A histidine set in a strand, amid leucines and arginines, marks the binding site on PtsN, the nitrogen regulatory IIA component of the phosphotransferase system from Parvularcula. Its partner here is a helical minibinder of 64 residues. All structures are modelled, so every effect on binding is a prediction rather than a measurement.

Target sequence: MANDLSAFLAKEDIILGLNARCKRGALKALADHAARRLDLDADKVFEALMSREQLGSTGIGRGIAIPHAKIALDRLHMTFARVAKPIDFDAVDDEPVDLLFLLLAPEEATTDHLKALARVARLVRPVEAQKSLRGAGSEEGVYGLLTGFLNVRAA

Starting binder: MSEDELYIYQLASNFYIYLKEYFKKRGEPMTKESVKKILDEVEEDLGDMSPEFRKVIDELLENQ

Predicted starting complex, target first:
């Protein structure tokens, strides 16, 4: 399928100890990481994420959020982060967030961005996937779970 | 609302917000028909979203 997570997720973009105490701090840390990885302006990435968040929380429940924004870049990018101490993300179910999926999309890629959002949501919907992502002990383990999702979904 | 209903609601709300900004920026009306076209395109690649997801999207459109 066209939107395989391996196409926009690399092992270097898996952070198992994101240092963040609040939503703004988490978005800043994600923006700084992505900007370094993609050679982008960190302030512009952060502003895009905050602007989207102000329209309504990107939390999708069960301690999971998918912060997302359009930015000037060539292709979809994903960063996964796990936060040791769950943070308030203003999610509708009032659950604090410890799993963050950053999605950055080209400004012109409307359908591709929605497809990526939907694929992440389907990947994390099973409780077993959530448990595995929270319990994984290494970036390599998380990468295997996220890129092998369809095969591991049977598990 | 059950945990599954809250999850679907939150996901649909995220899609709705994205779509609302998309149509606003383009100066095009956000209607059940125009939204359905985009959702059908997403489902073509990913398989069906749930009927519950589409129902929440329709409800959000009706309440705008």
């Amino acid at each position: 399928m066209a939107n395989d997570l391996s196409a926009f997720l690399a092992k270097e973009d898996i952070i198992l100890g994101l240092n963040a105490r609040c939503k703004r701090g988490a978005l800043k840390a994600l923006a700084d990481h992505a900007a370094r990885r993609l050679d982008l302006d960190a302030d512009k990435v952060f502003e895009a994420l905050m602007s989207r968040e102000q329209l309504g929380s990107t939390g999708i429940g069960r301690g999971i959020a998918i912060p997302h924004a359009k930015i000037a870049l060539d292709r979809l990018h994903m960063t996964f982060a796990r936060v040791a101490k769950p943070i308030d993300f203003d999610a509708v179910d009032d659950e604090p967030v410890d799993l963050l999926f950053l999605l950055l999309a080209p400004e012109e890629a409307t359908t591709d961005h929605l497809k990526a959002l939907a694929r992440v949501a389907r990947l994390v919907r099973p409780v077993e996937a959530q448990k595995s992502l929270r319990g994984a002990g290494s970036e390599e383990g998380v990468y295997g779970l996220l890129t092998g999702f369809l095969n591991v979904r049977a598990a | 609302m059950s945990e599954d209903e809250l999850y679907i609601y939150q996901l649909a709300s995220n899609f709705y917000i994205y779509l609302k900004e998309y149509f606003k920026k383009r100066g095009e009306p956000m209607t059940k028909e125009s939204v359905k076209k985009i959702l059908d395109e997403v489902e073509e690649d990913l398989g069906d979203m749930s009927p519950e997801f589409r129902k929440v999207i329709d409800e959000l459109l009706e309440n705008q």

Each design is compared with the parent sequence, the best one so far. Residues belong to the binder unless assigned to the target.

In silico, p.Glu3Ser with p.Tyr18Ile should greatly raise affinity. In helix 1, Ser3 hydrogen-bonds to target Arg62, which glutamate only grazes. Ile18 gives up tyrosine's contacts with target Lys70 and Thr110, keeps target His113 and Leu114, and adds the strand histidine, target His68. A compact aliphatic group may fit here better than a ring, although neither mutation is isolated. Both are carried forward.

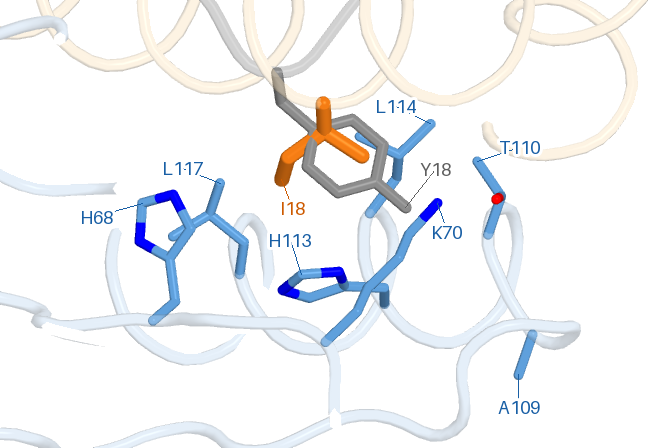
The p.Tyr18Ile mutation, with the old side chain gray, the new one orange, and target residues including His68, His113 and Leu114 blue. These views use one predicted model apiece and draw its polar contacts as dashes; the discussion ignores those that don't recur across predictions.

The variant combining p.Gln10Met, p.Ile18Phe and p.Glu52Arg is predicted to be a much weaker binder than the parent sequence. Met10 adds target Gly61 and Asp93, Phe18 trades target His68 for Lys70 and Thr110, and position 52 makes no lasting contact. The return of a tyrosine-like arrangement at position 18 is one possible cause.

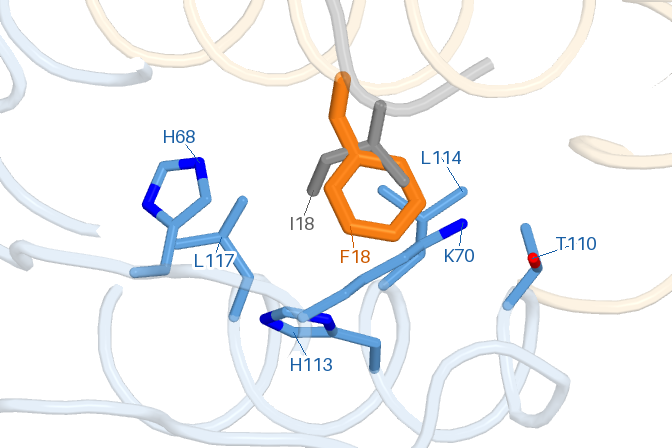
The p.Ile18Phe mutation near target His68, Lys70 and Thr110.

The model says p.Asp4Ala leaves the interface about as strong. Alanine forfeits a salt bridge to target Arg125, suggesting that this ion pair contributes little. The parent sequence stands.

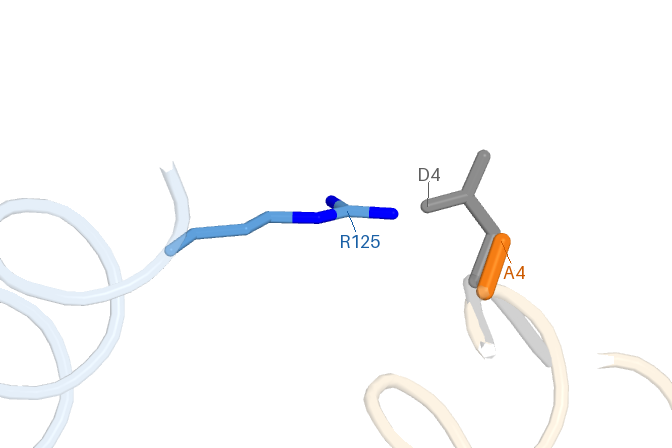
The p.Asp4Ala mutation beside target Arg125.

The mutant with p.Asp4Ser and p.Tyr22Phe looks like a wash in the model and is set aside. Ser4 replaces the salt bridge to target Arg125 with a hydrogen bond. Either ring at position 22 rests on target Thr110, so the tyrosine hydroxyl appears dispensable.

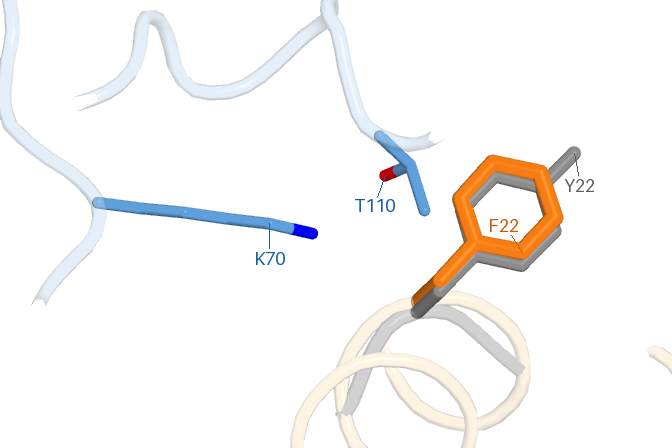
The p.Tyr22Phe mutation near target Lys70 and Thr110.

For p.Ile18Arg, computed binding is at parity with the parent sequence, which is retained. Arginine still meets target His68 and Leu114, but loses target His113 and brings like charge near target Arg52. New contacts from Asp4 and Tyr7 to target Arg62 may compensate.

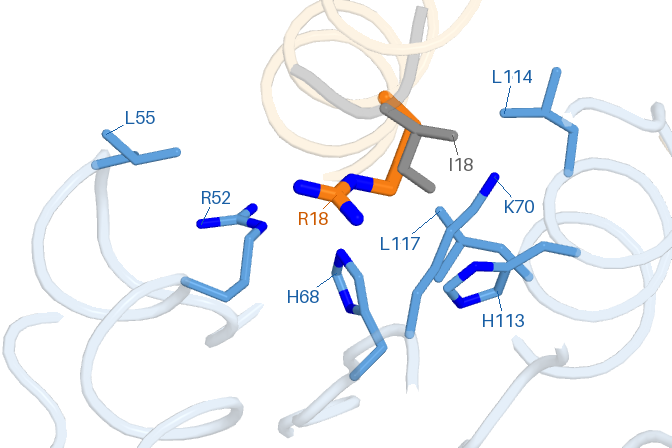
The p.Ile18Arg mutation near target Arg52, His68 and Leu114.

Modelling p.Leu46Tyr suggests poorer binding. This helix 2 position leaves target Lys115 for Ala118 and Arg122, and hydrogen-bonds to the backbone of target Arg119. Meanwhile, Leu11 loses target Leu117, and Asp48 its backbone bond with target Arg122. The larger ring may unsettle the surrounding fit.

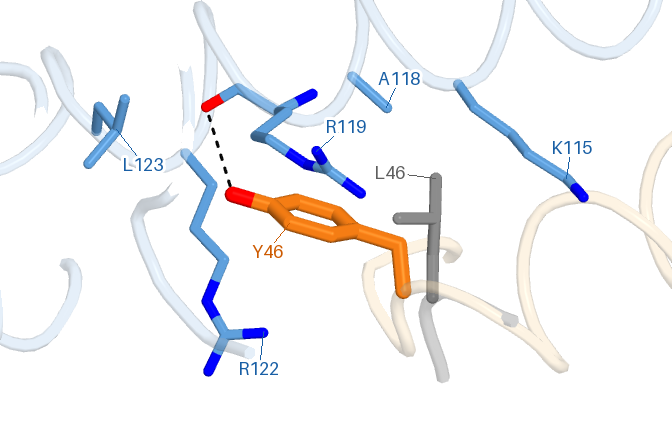
The p.Leu46Tyr mutation near target Ala118, Arg119 and Arg122.

In silico, p.Ile17Tyr with p.Glu41Asn should not appreciably alter affinity. Tyr17 lies against target Arg52 and Leu55, as isoleucine does, and adds a hydrogen bond to the latter's backbone. The shorter Asn41 loosens contact with target Thr111. Neither is kept.

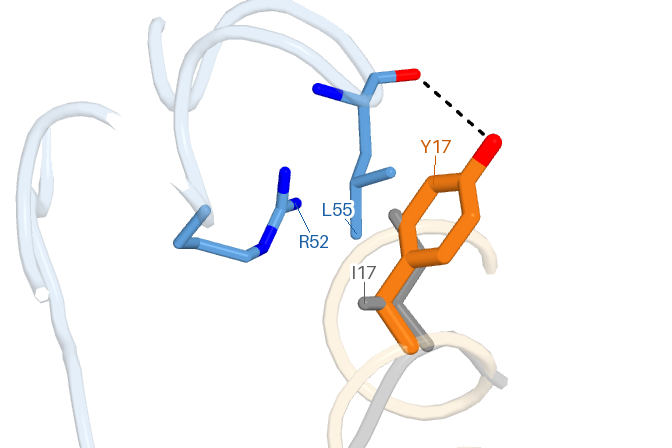
The p.Ile17Tyr mutation beside target Arg52 and Leu55.

The p.Tyr22His variant is predicted to be a stronger binder than the parent sequence. Histidine preserves the packing against target Thr110 and adds a hydrogen bond to it. Its ring nitrogens plausibly suit this small polar residue better than tyrosine's distant hydroxyl. His22 joins the parent sequence.

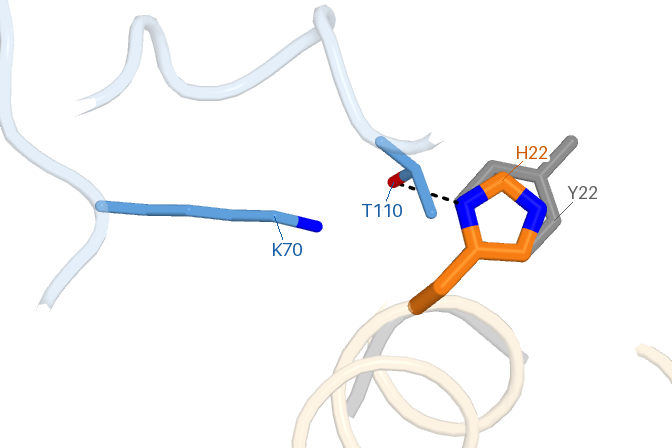
The p.Tyr22His mutation near target Lys70 and Thr110.

The model says p.Tyr7Trp, p.Asp45Glu and p.Met49Tyr together leave interface strength much the same. Trp7 exchanges hydrogen bonds to the target backbone for wider packing, including target Ile60, Ile64 and Val124. Glu45 moves its salt bridge from target Lys115 to Arg119, and Tyr49 engages target Arg122 and Arg125. Contacts lost by Leu46 and Asp48 may offset these additions, and the set is not adopted.

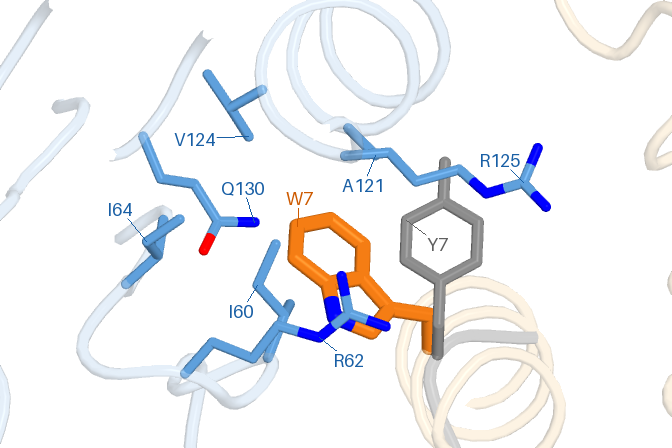
The p.Tyr7Trp mutation near target Ile60, Ile64 and Val124.

The mutant with p.Gln10Leu and p.His22Tyr looks like a step backward in predicted binding. Leu10 keeps target Ile60 and adds target Val92, while Tyr22 loses the hydrogen bond to target Thr110. The earlier single mutation at position 22 implicates the reversion, leaving leucine's effect uncertain.

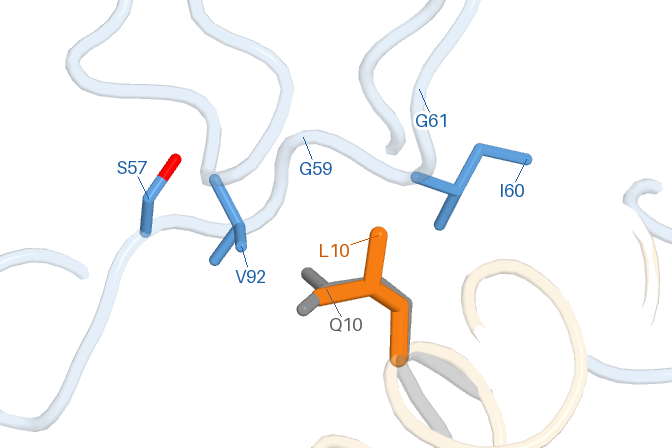
The p.Gln10Leu mutation near target Ile60 and Val92.

For p.Gln10Arg, p.Leu11Phe and p.Ile17Lys together, computed binding is level with the parent sequence, which stays. Arg10 hydrogen-bonds to the backbone of target Ser57 and Gly59. Phe11 gains target Ala118 as Phe15 loses it, and Lys17 places positive charge beside target Arg52. Gains and penalties may cancel.

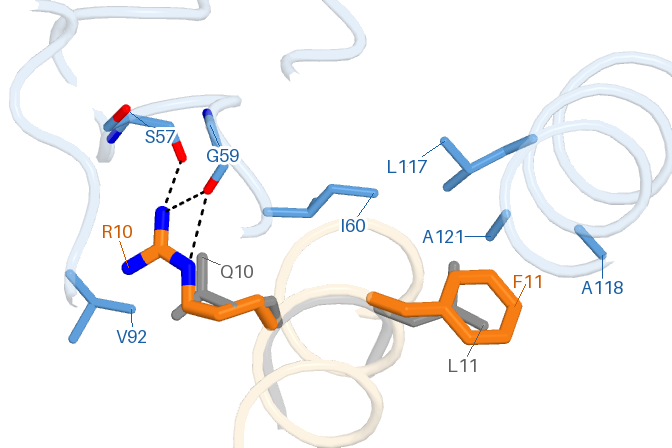
The p.Gln10Arg and p.Leu11Phe mutations near target Ser57, Gly59 and Ala118.

Modelling p.Leu11Tyr, p.Phe15Met and p.Leu19Arg together suggests far poorer binding. The original side chains cover a nonpolar patch formed by target Leu114, Leu117, Ala118 and Ala121. Burying a hydroxyl or a charge there could be costly, but the variant cannot be placed reliably, so no contacts confirm this.

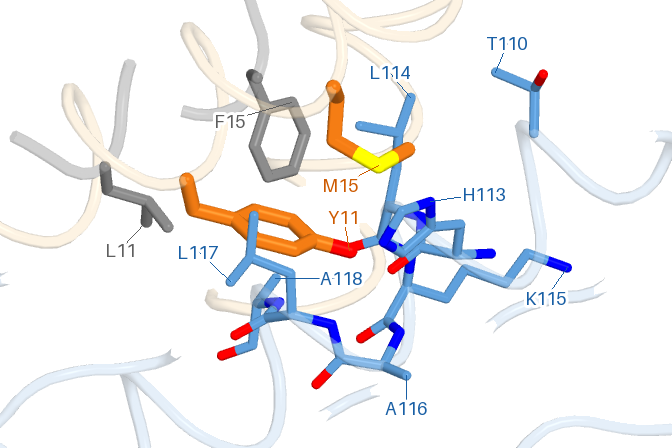
The p.Leu11Tyr and p.Phe15Met mutations, laid onto the earlier design's pose, near target Leu114, Leu117 and Ala118.

In silico, combining p.Phe15Trp, p.Ile18Leu and p.Glu21Asn should lower affinity. Trp15 hydrogen-bonds to the backbone of target Leu114 but leaves target Ala118. Leu18 adds target Leu117, and position 21 still only brushes target Lys70. Tryptophan may be too bulky against this helix, although the contacts do not single it out.

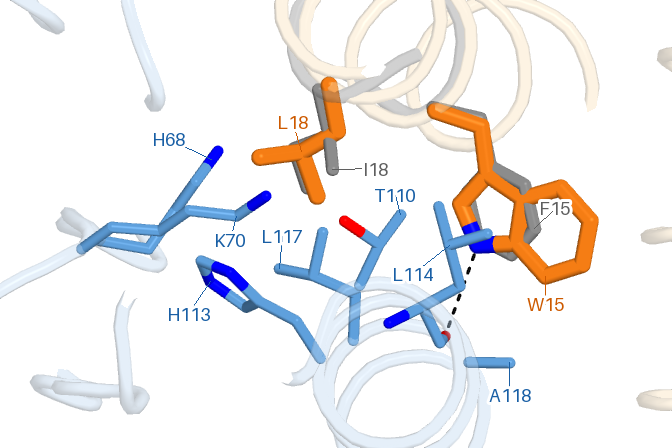
The p.Ile18Leu and p.Phe15Trp mutations near target His68, Leu114 and Leu117.

The p.Arg26Glu variant is predicted to be an equivalent binder and is not retained. Arginine scarcely reaches target Glu108 and glutamate finds no steady partner, consistent with a peripheral position.

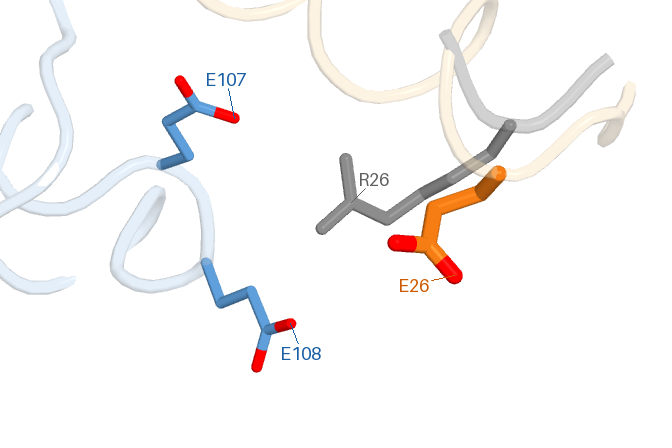
The p.Arg26Glu mutation near target Glu107 and Glu108.

The model says p.Glu41Lys leaves the interface intact, with no advantage. Both side chains merely skim target Thr111 and Lys115, which probably explains the tolerance of reversed charge. Glu41 stays.

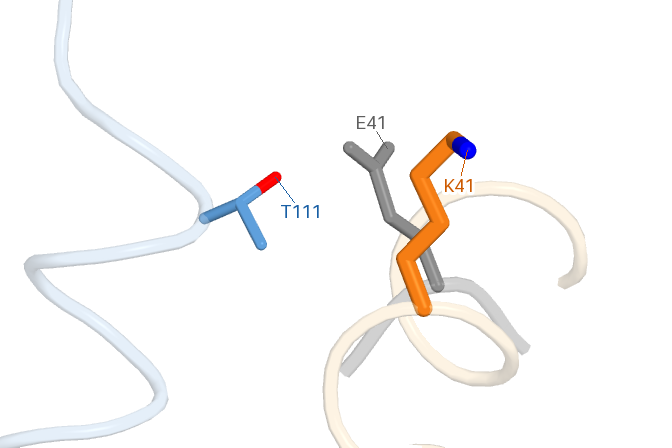
The p.Glu41Lys mutation beside target Thr111.

The mutant with p.Leu11Ala and p.Met49Val looks like a setback in the model. Ala11 no longer reaches target Leu117 and Ala121, whereas Val49 loses only marginal contacts. Helix 2 also sheds contacts with target Leu114 and Lys115. Reduced nonpolar cover at position 11 is the likelier, though unproven, cause.

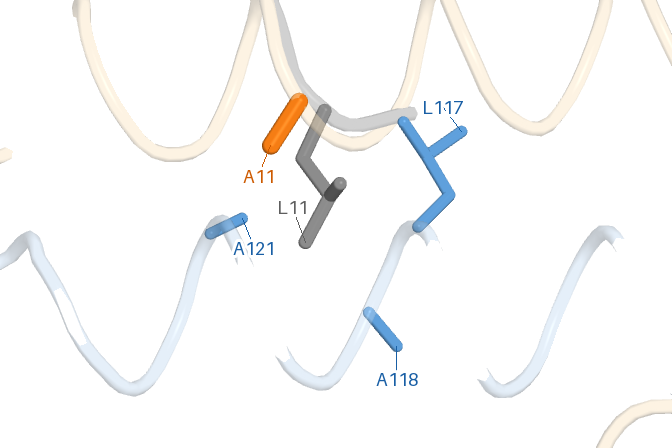
The p.Leu11Ala mutation near target Leu117, Ala118 and Ala121.

For p.Gln10Gly, p.Phe15Thr and p.Glu52Leu together, computed binding shows a gain over the parent sequence. Gly10 nearly releases target Ile60, Thr15 keeps target Leu114 but not Leu117 or Ala118, and Leu52 remains off the interface. Elsewhere, Tyr7 picks up target Ile60, Asn14 bonds to the backbone of target Ser57, and the Glu44 backbone bonds to target Arg122. Smaller side chains may let helix 1 settle more favorably, but no single mutation can be credited. All three are carried forward.

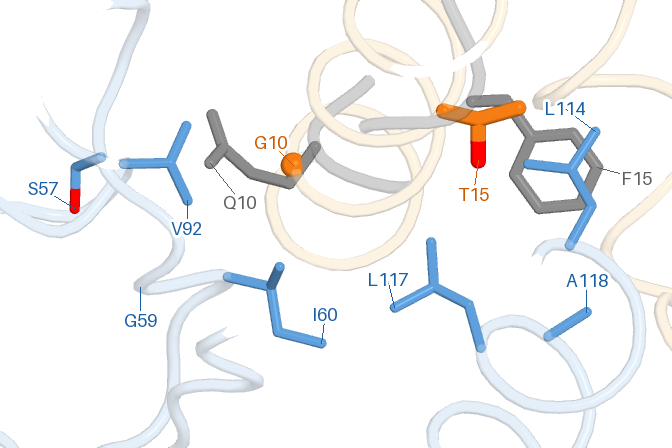
The p.Phe15Thr and p.Gln10Gly mutations near target Ile60, Val92 and Leu114.

Modelling p.Val42Lys with p.Asp45Glu suggests poorer binding. Lys42 hydrogen-bonds to the backbone of target Leu114 but loses valine's contact with target Lys115, while Glu45 preserves the salt bridge to target Arg119. Thr15 and Leu46 lose target Leu114 and Ala118, respectively. A long cationic side chain may disrupt packing against this basic helix.

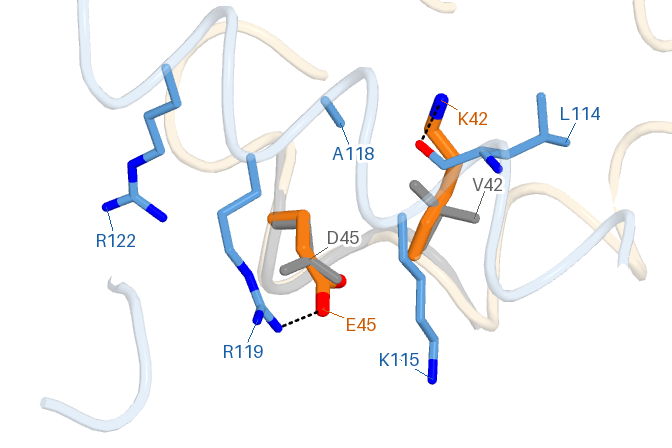
The p.Asp45Glu and p.Val42Lys mutations near target Leu114, Lys115 and Arg119.

In silico, p.Ser3Glu with p.Gly10Gln should lower affinity. Glu3 turns the hydrogen bond with target Arg62 into a salt bridge, and Gln10 engages target Gly59, Ile60 and Val92. However, Asp4, Leu6 and Asn14 lose their links to target Arg62, Asp93 and Ser57, respectively. The longer side chains may gain contacts at their neighbors' expense.

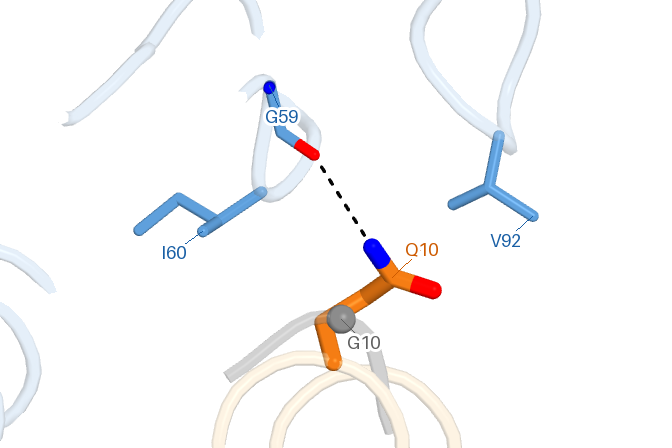
The p.Gly10Gln mutation near target Gly59, Ile60 and Val92.

The best design overall carries p.Glu3Ser, p.Gln10Gly, p.Phe15Thr, p.Tyr18Ile, p.Tyr22His and p.Glu52Leu. It is predicted to bind far better than the starting binder, through a confidently modelled interface.

Final binder: MSSDELYIYGLASNTYIILKEHFKKRGEPMTKESVKKILDEVEEDLGDMSPLFRKVIDELLENQ

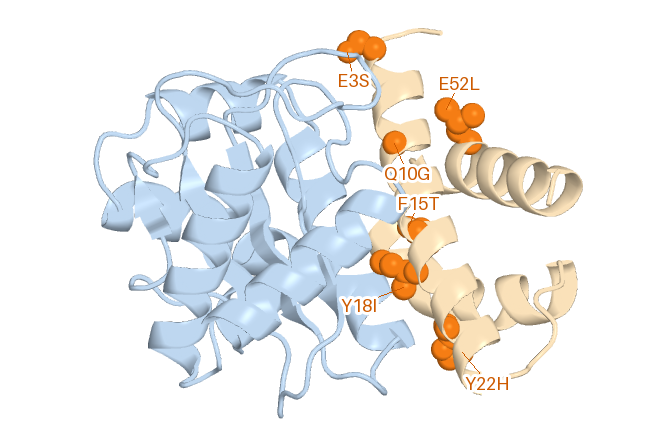
The whole final complex, with the target pale blue, the binder pale orange, and side chains that differ from the start as orange spheres.

The predictions favor an interface carried mainly by helix 1. Nonpolar Leu11, Ile18 and Leu19 cover target His68 and the helical face from His113 to Ala121, while an aromatic residue at position 7 spans target Ile60 and Arg125. Polar partners accompany them: Asn14 for target Arg52 and Ser57, and His22 for target Thr110, the only gain traced to a single mutation. Small residues at positions 3, 10 and 15 are favored, though only as parts of combinations. On helix 2, aliphatic Val42 and Leu46 and acidic Asp45 complement the target's nonpolar patch and its basic border.

The models tolerate the substitutions tried at positions 4, 17, 26 and 41. They disfavor tyrosine at 46 and, less certainly because other mutations accompany them, aromatic rings at 18, tryptophan at 15, alanine or tyrosine at 11, and positive charge at 19 or 42. Extra contacts from a larger side chain often come with losses elsewhere, so the predictions favor residues that preserve the fit of their neighbors.